The target is a phasin protein from Actinomycetota.

Target sequence: MNSTELAPLGGAFSSNGLAQMSGSMQRQAGREIERVQAQALVADTREQGRALLTNTALQNVGALSALEQHLIQVAPIGEARYKHIVDAYAMGAAQAIQRW

Starting minibinder: SEDEEEKKLLKIPLEQIKQLKETYEMLLELAEEAKDADEGDKEKNEKLEEIIEVLRELIEEADEIMEELEEEIEEVEEEMDD

In silico complex, binder last:
Amino acid sequence: MNSTELAPLGGAFSSNGLAQMSGSMQRQAGREIERVQAQALVADTREQGRALLTNTALQNVGALSALEQHLIQVAPIGEARYKHIVDAYAMGAAQAIQRW
Amino acid sequence: SEDEEEKKLLKIPLEQIKQLKETYEMLLELAEEAKDADEGDKEKNEKLEEIIEVLRELIEEADEIMEELEEEIEEVEEEMDD
Repeated sequence: MNSTELAPLGGAFSSNGLAQMSGSMQRQAGREIERVQAQALVADTREQGRALLTNTALQNVGALSALEQHLIQVAPIGEARYKHIVDAYAMGAAQAIQRW
Repeated sequence: SEDEEEKKLLKIPLEQIKQLKETYEMLLELAEEAKDADEGDKEKNEKLEEIIEVLRELIEEADEIMEELEEEIEEVEEEMDD
């Protein structure tokens, strides 16, 4: 556990990851859309938010998969349960992004 | 309206981070269960405790992100009242 397998878990929750997930770009663009009344800005802001959520979800699935593999190595009896939980996250995240 | 659309754009990331936190919480429960099930294996339990600590840190960071998103949603709601 104290090896490189934990490094991917930190990336999504670094300062850069928190800024991306906070949606500060979405908030700024949303306010400008109200003032400027620009259809292109709304569409561009939504695409940027959608890309951010997709990239974040992929990073999270990667980190969860690494954690899953570590759990299997340490406590293999729960393997099926760990896999099911991680798969459920990946499916749920994909559905949420598609609804946006 | 455009304010409703902006609020919608913020609520989806909020739901996504809530899902992630729930996922971490379920894995944490399983890790704690595994640790309790085999208290005699010190090496296994030390490794499980390391995993548990990582999960607790991830849950805390998820809570911080949720708070930030909720604040952003509140700011949009205040603009809608104006």

All structures and binding outcomes here are computed predictions, not measurements.

Q: Does Q16L+E72Q leave the binder's predicted affinity intact?

A: Yes, predicted affinity is intact. On the binder's first helix, Leu16 packs against target Leu53, Ala93 and Ile97, in a region Gln16 only grazes, but the added hydrophobic contact brings no clear advantage. Binder position 72, on the second helix, has no steady contact either way. The starting design stays.

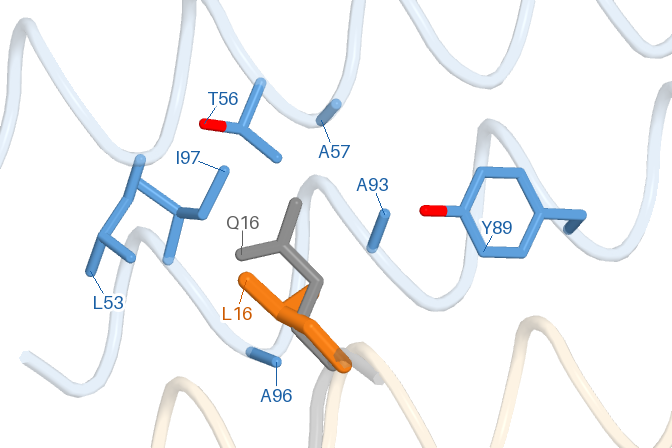
Q16L near target Leu53, Ala93 and Ile97, with the old side chain in gray, the new one in orange and target residues in blue. Only one of the repeated predictions is pictured each time, with dashes for its possible hydrogen bonds; some don't hold up in repeat predictions, and the text doesn't count them.

Q: Is E68D+E75I a gain-of-affinity mutant?

A: No, modelled affinity is about the same, so neither change is kept. Both sit at the fringe of the interface: binder residue 68 skims target Leu18 as either acid, and Ile75 picks up only a faint contact with target Arg27.

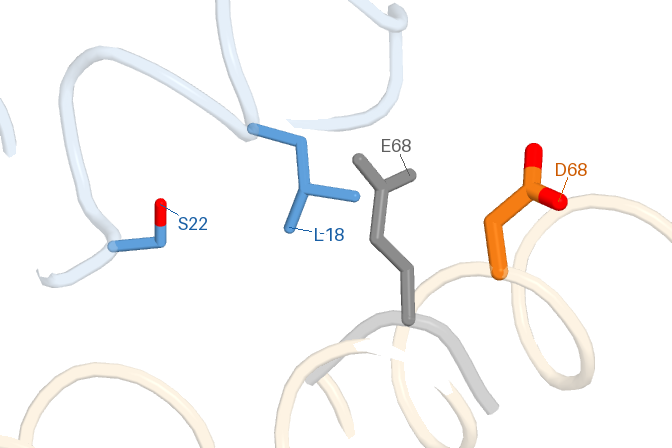
E68D beside target Leu18 and Ser22.

Q: How does binding shift, if at all, with L20V+I65W?

A: It shows no real predicted shift. The binder's shorter Val20 keeps target Asn60 and Tyr89 but loses Leu64, and Trp65 gives up isoleucine's contact with target Phe13. The binder repositions and makes contacts elsewhere, which may compensate. Both changes are dropped.

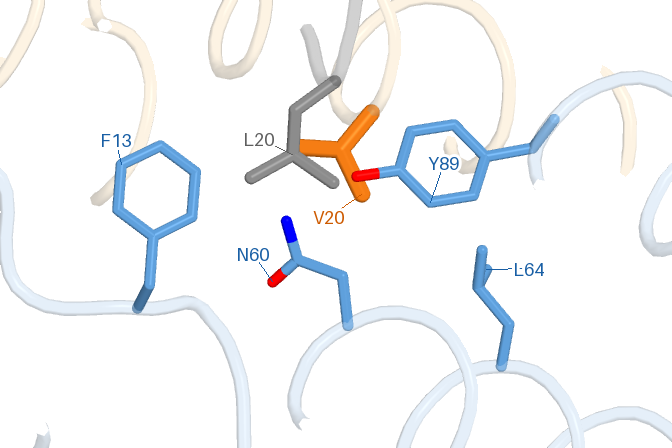
L20V with target Asn60, Leu64 and Tyr89.

Q: Would Q16E+L27I be preferred over the best design so far?

A: No, the starting design is predicted to bind far better. The mutant cannot be placed reliably, so only the old contacts offer clues. Binder Gln16 lies near target Leu53 and Ile97, an oily setting for a new charge. Binder Leu27 rests on target Leu71, Tyr82 and Ile85, where isoleucine's different branching might fit poorly. Either change could be responsible.

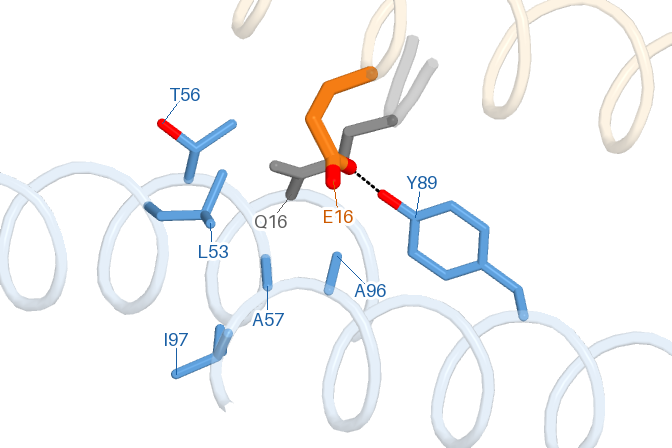
Q16E among target Leu53, Ala57, Tyr89 and Ile97.

Q: Does Q19I+L69M preserve affinity?

A: Yes, computed affinity holds. In a shifted pose, binder Ile19 keeps glutamine's contact with target Tyr89 and adds Gly92, while Met69 reaches target Ile33 from a previously idle position. The extra packing yields no clear gain, and the starting design remains.

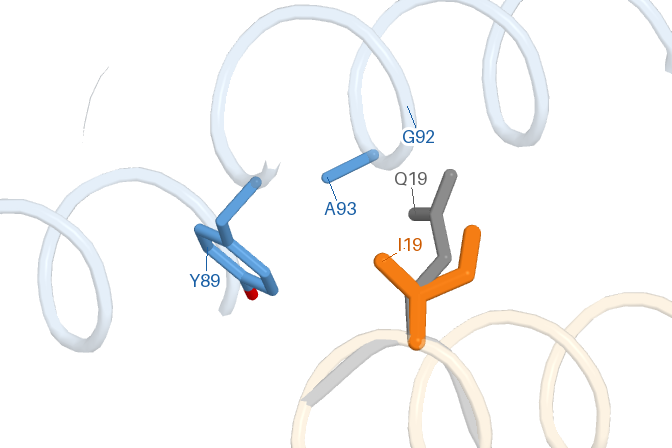
Q19I by target Tyr89, Gly92 and Ala93, with the old binder laid onto the new pose.

Q: Does M26L+E72R raise affinity?

A: No, expected affinity is essentially unchanged, and the pair is set aside. Binder Leu26 covers target Ile85 as methionine does, one hydrophobic side chain standing in for another. The charge reversal at binder position 72 probably matters little because neither residue steadily touches the target.

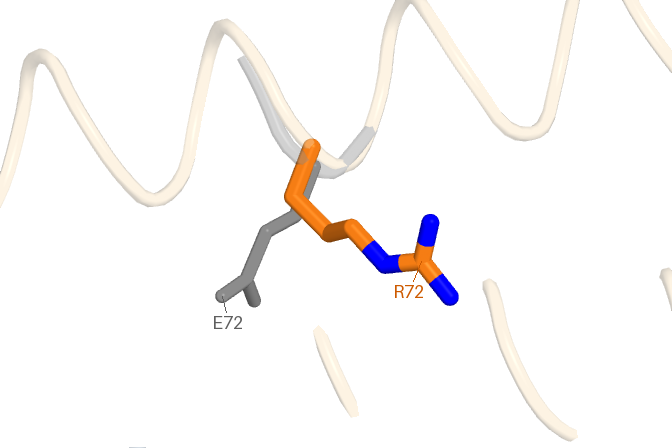
E72R, with the old binder laid onto the new pose and no target residue close enough to draw.

Q: Can you tell me how binding moves, if at all, with Q19G+E72Q?

A: It stays about level in the prediction. Glycine removes the binder side chain that lies against target Tyr89, leaving a glancing contact, and the pose adjusts. Binder Gln72 again has no steady partner. The Gln19 side chain seems dispensable, but neither change is carried forward.

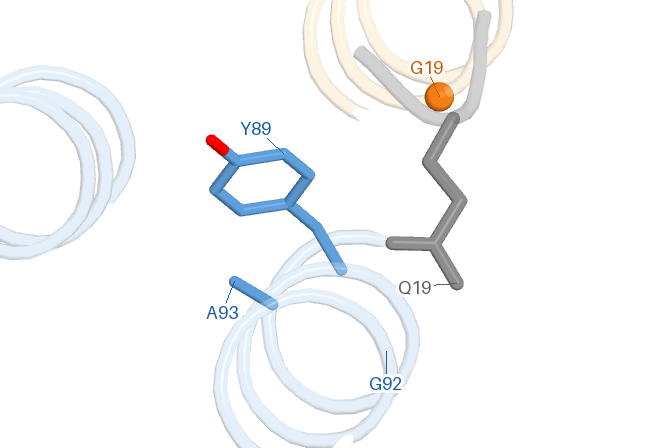
Q19G next to target Tyr89, Gly92 and Ala93.

Q: Would T23S+K44A be the better choice for engaging the target?

A: No, the starting design has far better predicted binding. Both changes trim contacting side chains: binder Thr23 sits on target Leu64 and Tyr89, and binder Lys44 on target Ala75. Weakening both helices' contacts at once may be too much, though the mutant gives no trustworthy pose to check this against.

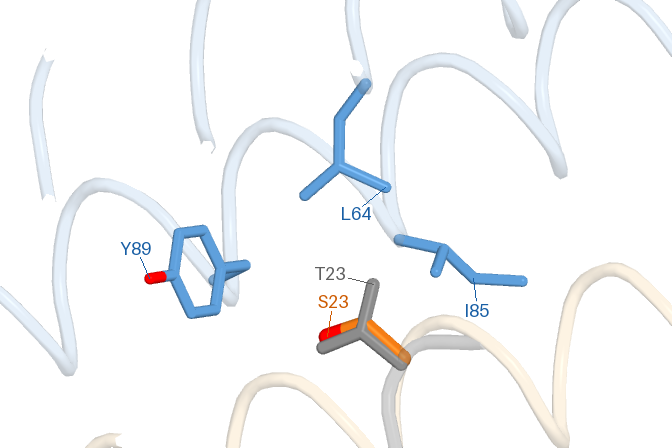
T23S near target Leu64, Ile85 and Tyr89, with the mutant laid onto the earlier design's pose.

Q: Does P13A+T23A leave affinity where it is?

A: No, predicted affinity actually increases, making this the best design so far. Both alanines touch less: binder Ala13 only brushes target Leu53, where proline packs, and Ala23 keeps target Leu64 but loses Tyr89. As the binder resettles, its Leu9 trades target Arg46 for Gly49 and Leu53, and its Lys8 meets target Trp100. Proline lacks the backbone NH used in helical hydrogen bonding, so removing it may let the first helix lie better, although the two changes are not tested separately.

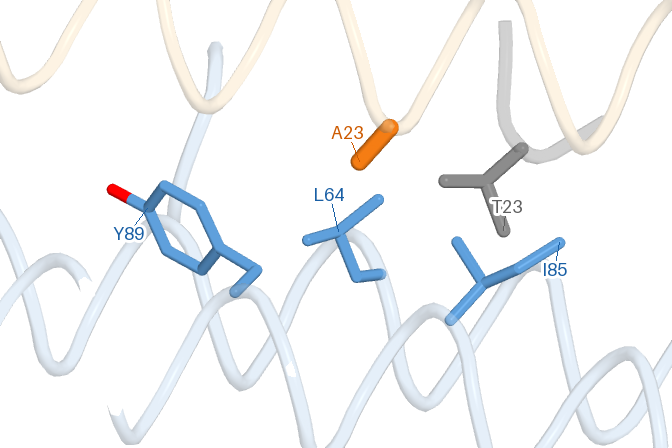
T23A with target Leu64, Ile85 and Tyr89.

Q: Is Q19G+E61Q a gain in affinity on this new background?

A: No, modelled affinity is about the same, so neither change stays. Binder Gln19 now packs on target Tyr89 and Gly92 and hydrogen-bonds to the backbone of Gly92 and Ala93, and glycine forfeits nearly all of that. Binder Gln61 gains a contact with target Gln26, which might offset the loss.

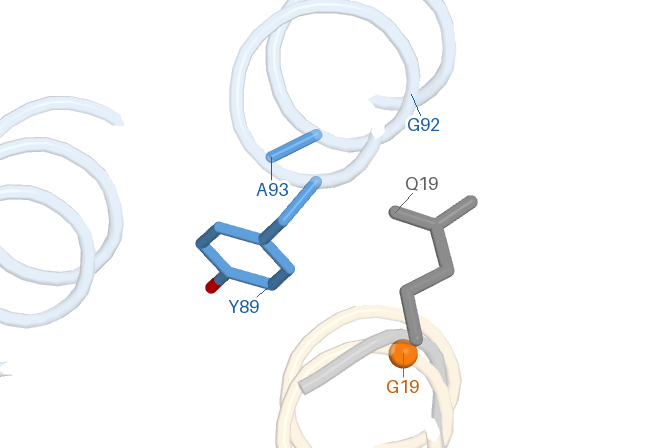
Q19G facing target Tyr89, Gly92 and Ala93.

Q: Which way, if any, does binding shift with A13P+E61M?

A: It shifts sharply downward in the prediction. Binder Pro13 regains target Leu53, but the pose moves: binder Leu9 loses target Gly49 and Leu53, and binder Ile12 loses target Ala96. Met61 on the binder touches target Gln26, as the tolerated Gln61 does. That points to proline distorting the first helix, though methionine may share the blame.

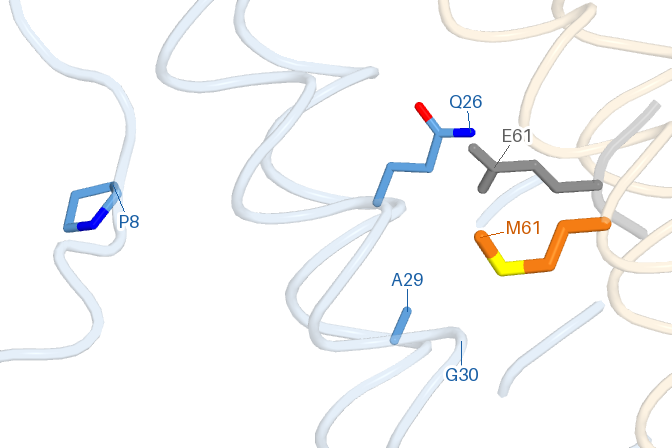
E61M near target Gln26, Ala29 and Gly30.

Q: Would E6I+M26E be preferred over the best design so far?

A: No, neither design is predicted to bind better. Binder Ile6 loses glutamate's contact with target Ala40. Binder Glu26 still lies against target Ile85, perhaps using its methylene groups in place of methionine while its charge stays exposed. The double alanine design stands.

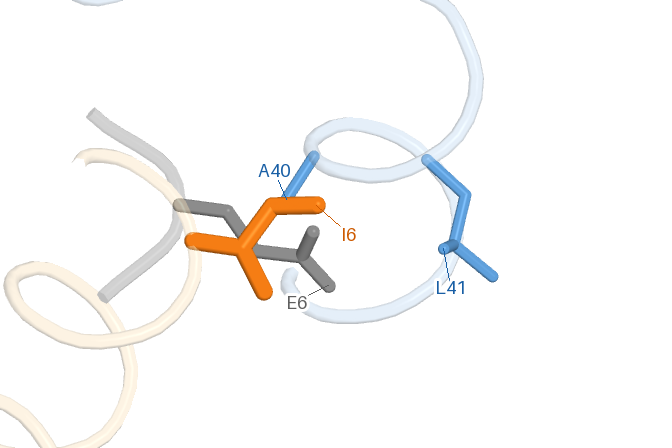
E6I beside target Ala40 and Leu41.

Q: Does E5L+L9F leave affinity intact?

A: Yes, computed affinity is about the same, and the pair is not adopted. Binder Phe9 keeps leucine's contacts with target Gly49, Leu53 and Trp100 and extends to Gln37 and Ala40. Binder Leu5 exchanges glutamate's hydrogen bond to target Trp100 for packing on Arg46 and Trp100. A gain and a loss may be cancelling.

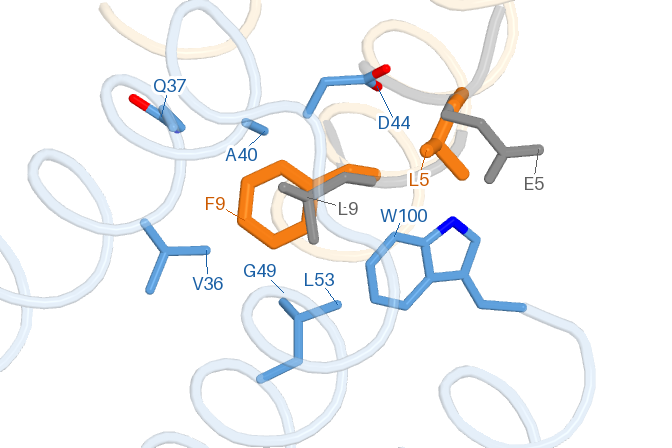
L9F and E5L with target Gln37, Ala40, Gly49, Leu53 and Trp100.

Q: Is K8S+L9F a gain-of-affinity mutant?

A: Yes, predicted affinity improves, and both changes are carried forward. Binder Ser8 hydrogen-bonds to target Trp100, which lysine simply leans on. Binder Phe9 adds target Ala40 and Leu52 to leucine's contacts, and the pose shifts to set binder Gln16 against target Ala57. The larger ring plausibly fills the space over the target's tiny Gly49. Still, L9F brings no gain alongside E5L, so the credit belongs to the pair.

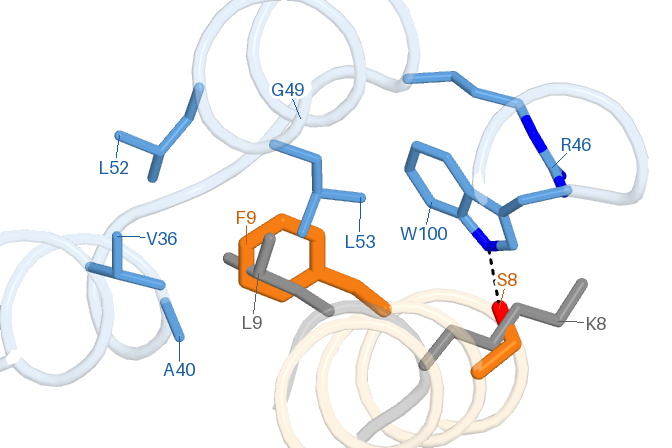
L9F and K8S with target Ala40, Gly49, Leu52, Leu53 and Trp100.

Q: How does binding respond, if at all, to E5L+A34F?

A: It hardly moves in the model, so neither change is kept. Binder Phe34 spreads over target Ala75, Ile77, Gly78 and Tyr82, whereas alanine just grazes Ala75. Binder Leu5 packs on target Thr45, Arg46 and Trp100 but sacrifices the salt bridge to Arg46. The pose also shifts, taking binder Leu30 off target Ile85, so the gains may be spent on losses elsewhere.

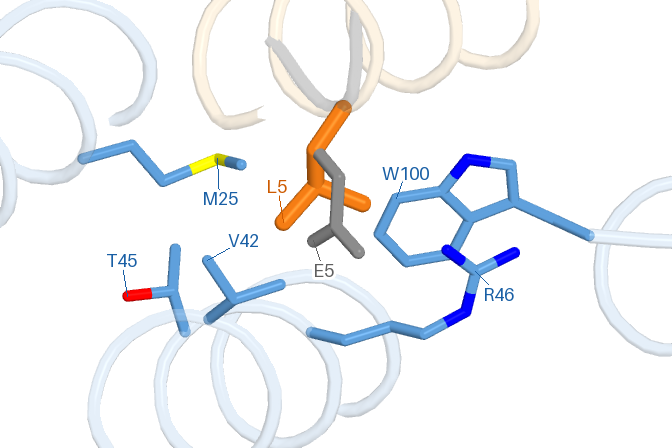
E5L near target Thr45, Arg46 and Trp100, with the old binder laid onto the new pose.

Q: Would S8F+L20I be favored over the best design so far?

A: No, the best design so far is predicted to bind better. Binder Phe8 packs on target Arg99 and Trp100 but cannot make serine's hydrogen bond. Binder Ile20 keeps the same target partners as leucine: Asn60, Leu64 and Tyr89. The lost hydrogen bond is a plausible cause, though isoleucine's lower helix preference could also contribute.

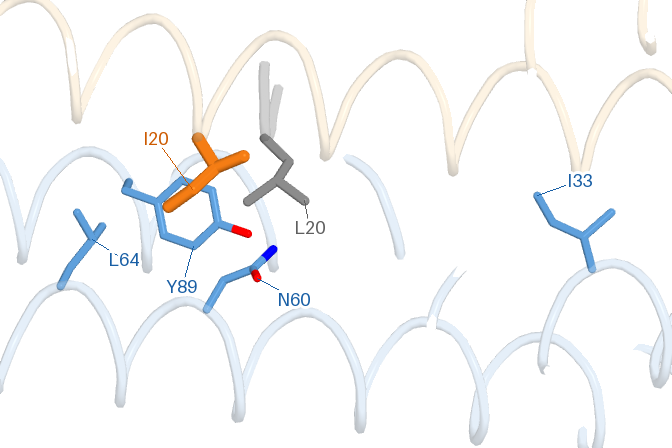
L20I among target Asn60, Leu64 and Tyr89.

The best design overall carries K8S+L9F+P13A+T23A and is predicted to bind better than the start, with a confidently modelled interface.

Final sequence: SEDEEEKSFLKIALEQIKQLKEAYEMLLELAEEAKDADEGDKEKNEKLEEIIEVLRELIEEADEIMEELEEEIEEVEEEMDD

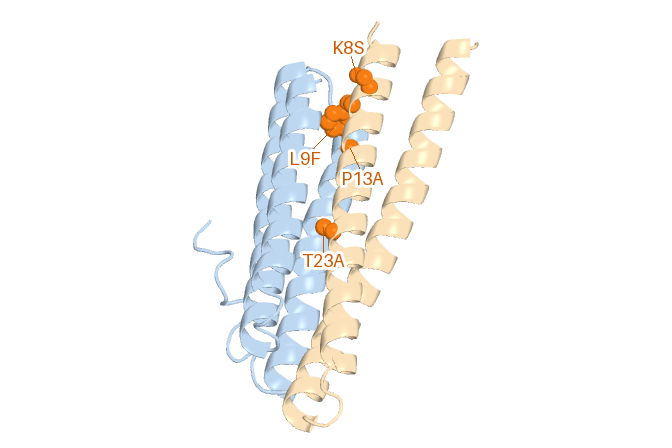
The final complex, with the target in pale blue, the binder in pale orange and side chains that differ from the start as orange spheres.

The predictions favor a binder that lays a long, largely hydrophobic helical face along this target. Near the start of that helix, they favor a small hydrogen-bonding Ser8 beside target Trp100, paired with an aromatic Phe9 over target Gly49, Leu52 and Leu53. Alanines at binder positions 13 and 23 are likewise favored as a pair. Farther along, binder Leu20, Tyr24, Leu27 and Leu30 cover a strip that includes target Leu64, Leu67, Leu71, Tyr82, Ile85 and Tyr89. Acidic side chains flank this face, with binder Glu5, Glu15 and Glu33 forming salt bridges to target Arg46, Arg99 and Arg81, respectively. The second helix adds nonpolar support, placing Leu48, Ile51 and Leu55 against target Val74, Leu71 and Leu67.

Binder positions 19, 26 and 72 appear tolerant, and extra hydrophobic contact does not reliably improve predicted binding. The combinations to avoid are proline at 13 with methionine at 61, a charge at 16 with isoleucine at 27, serine at 23 with alanine at 44, and, less severely, a bulky ring at 8 with isoleucine at 20.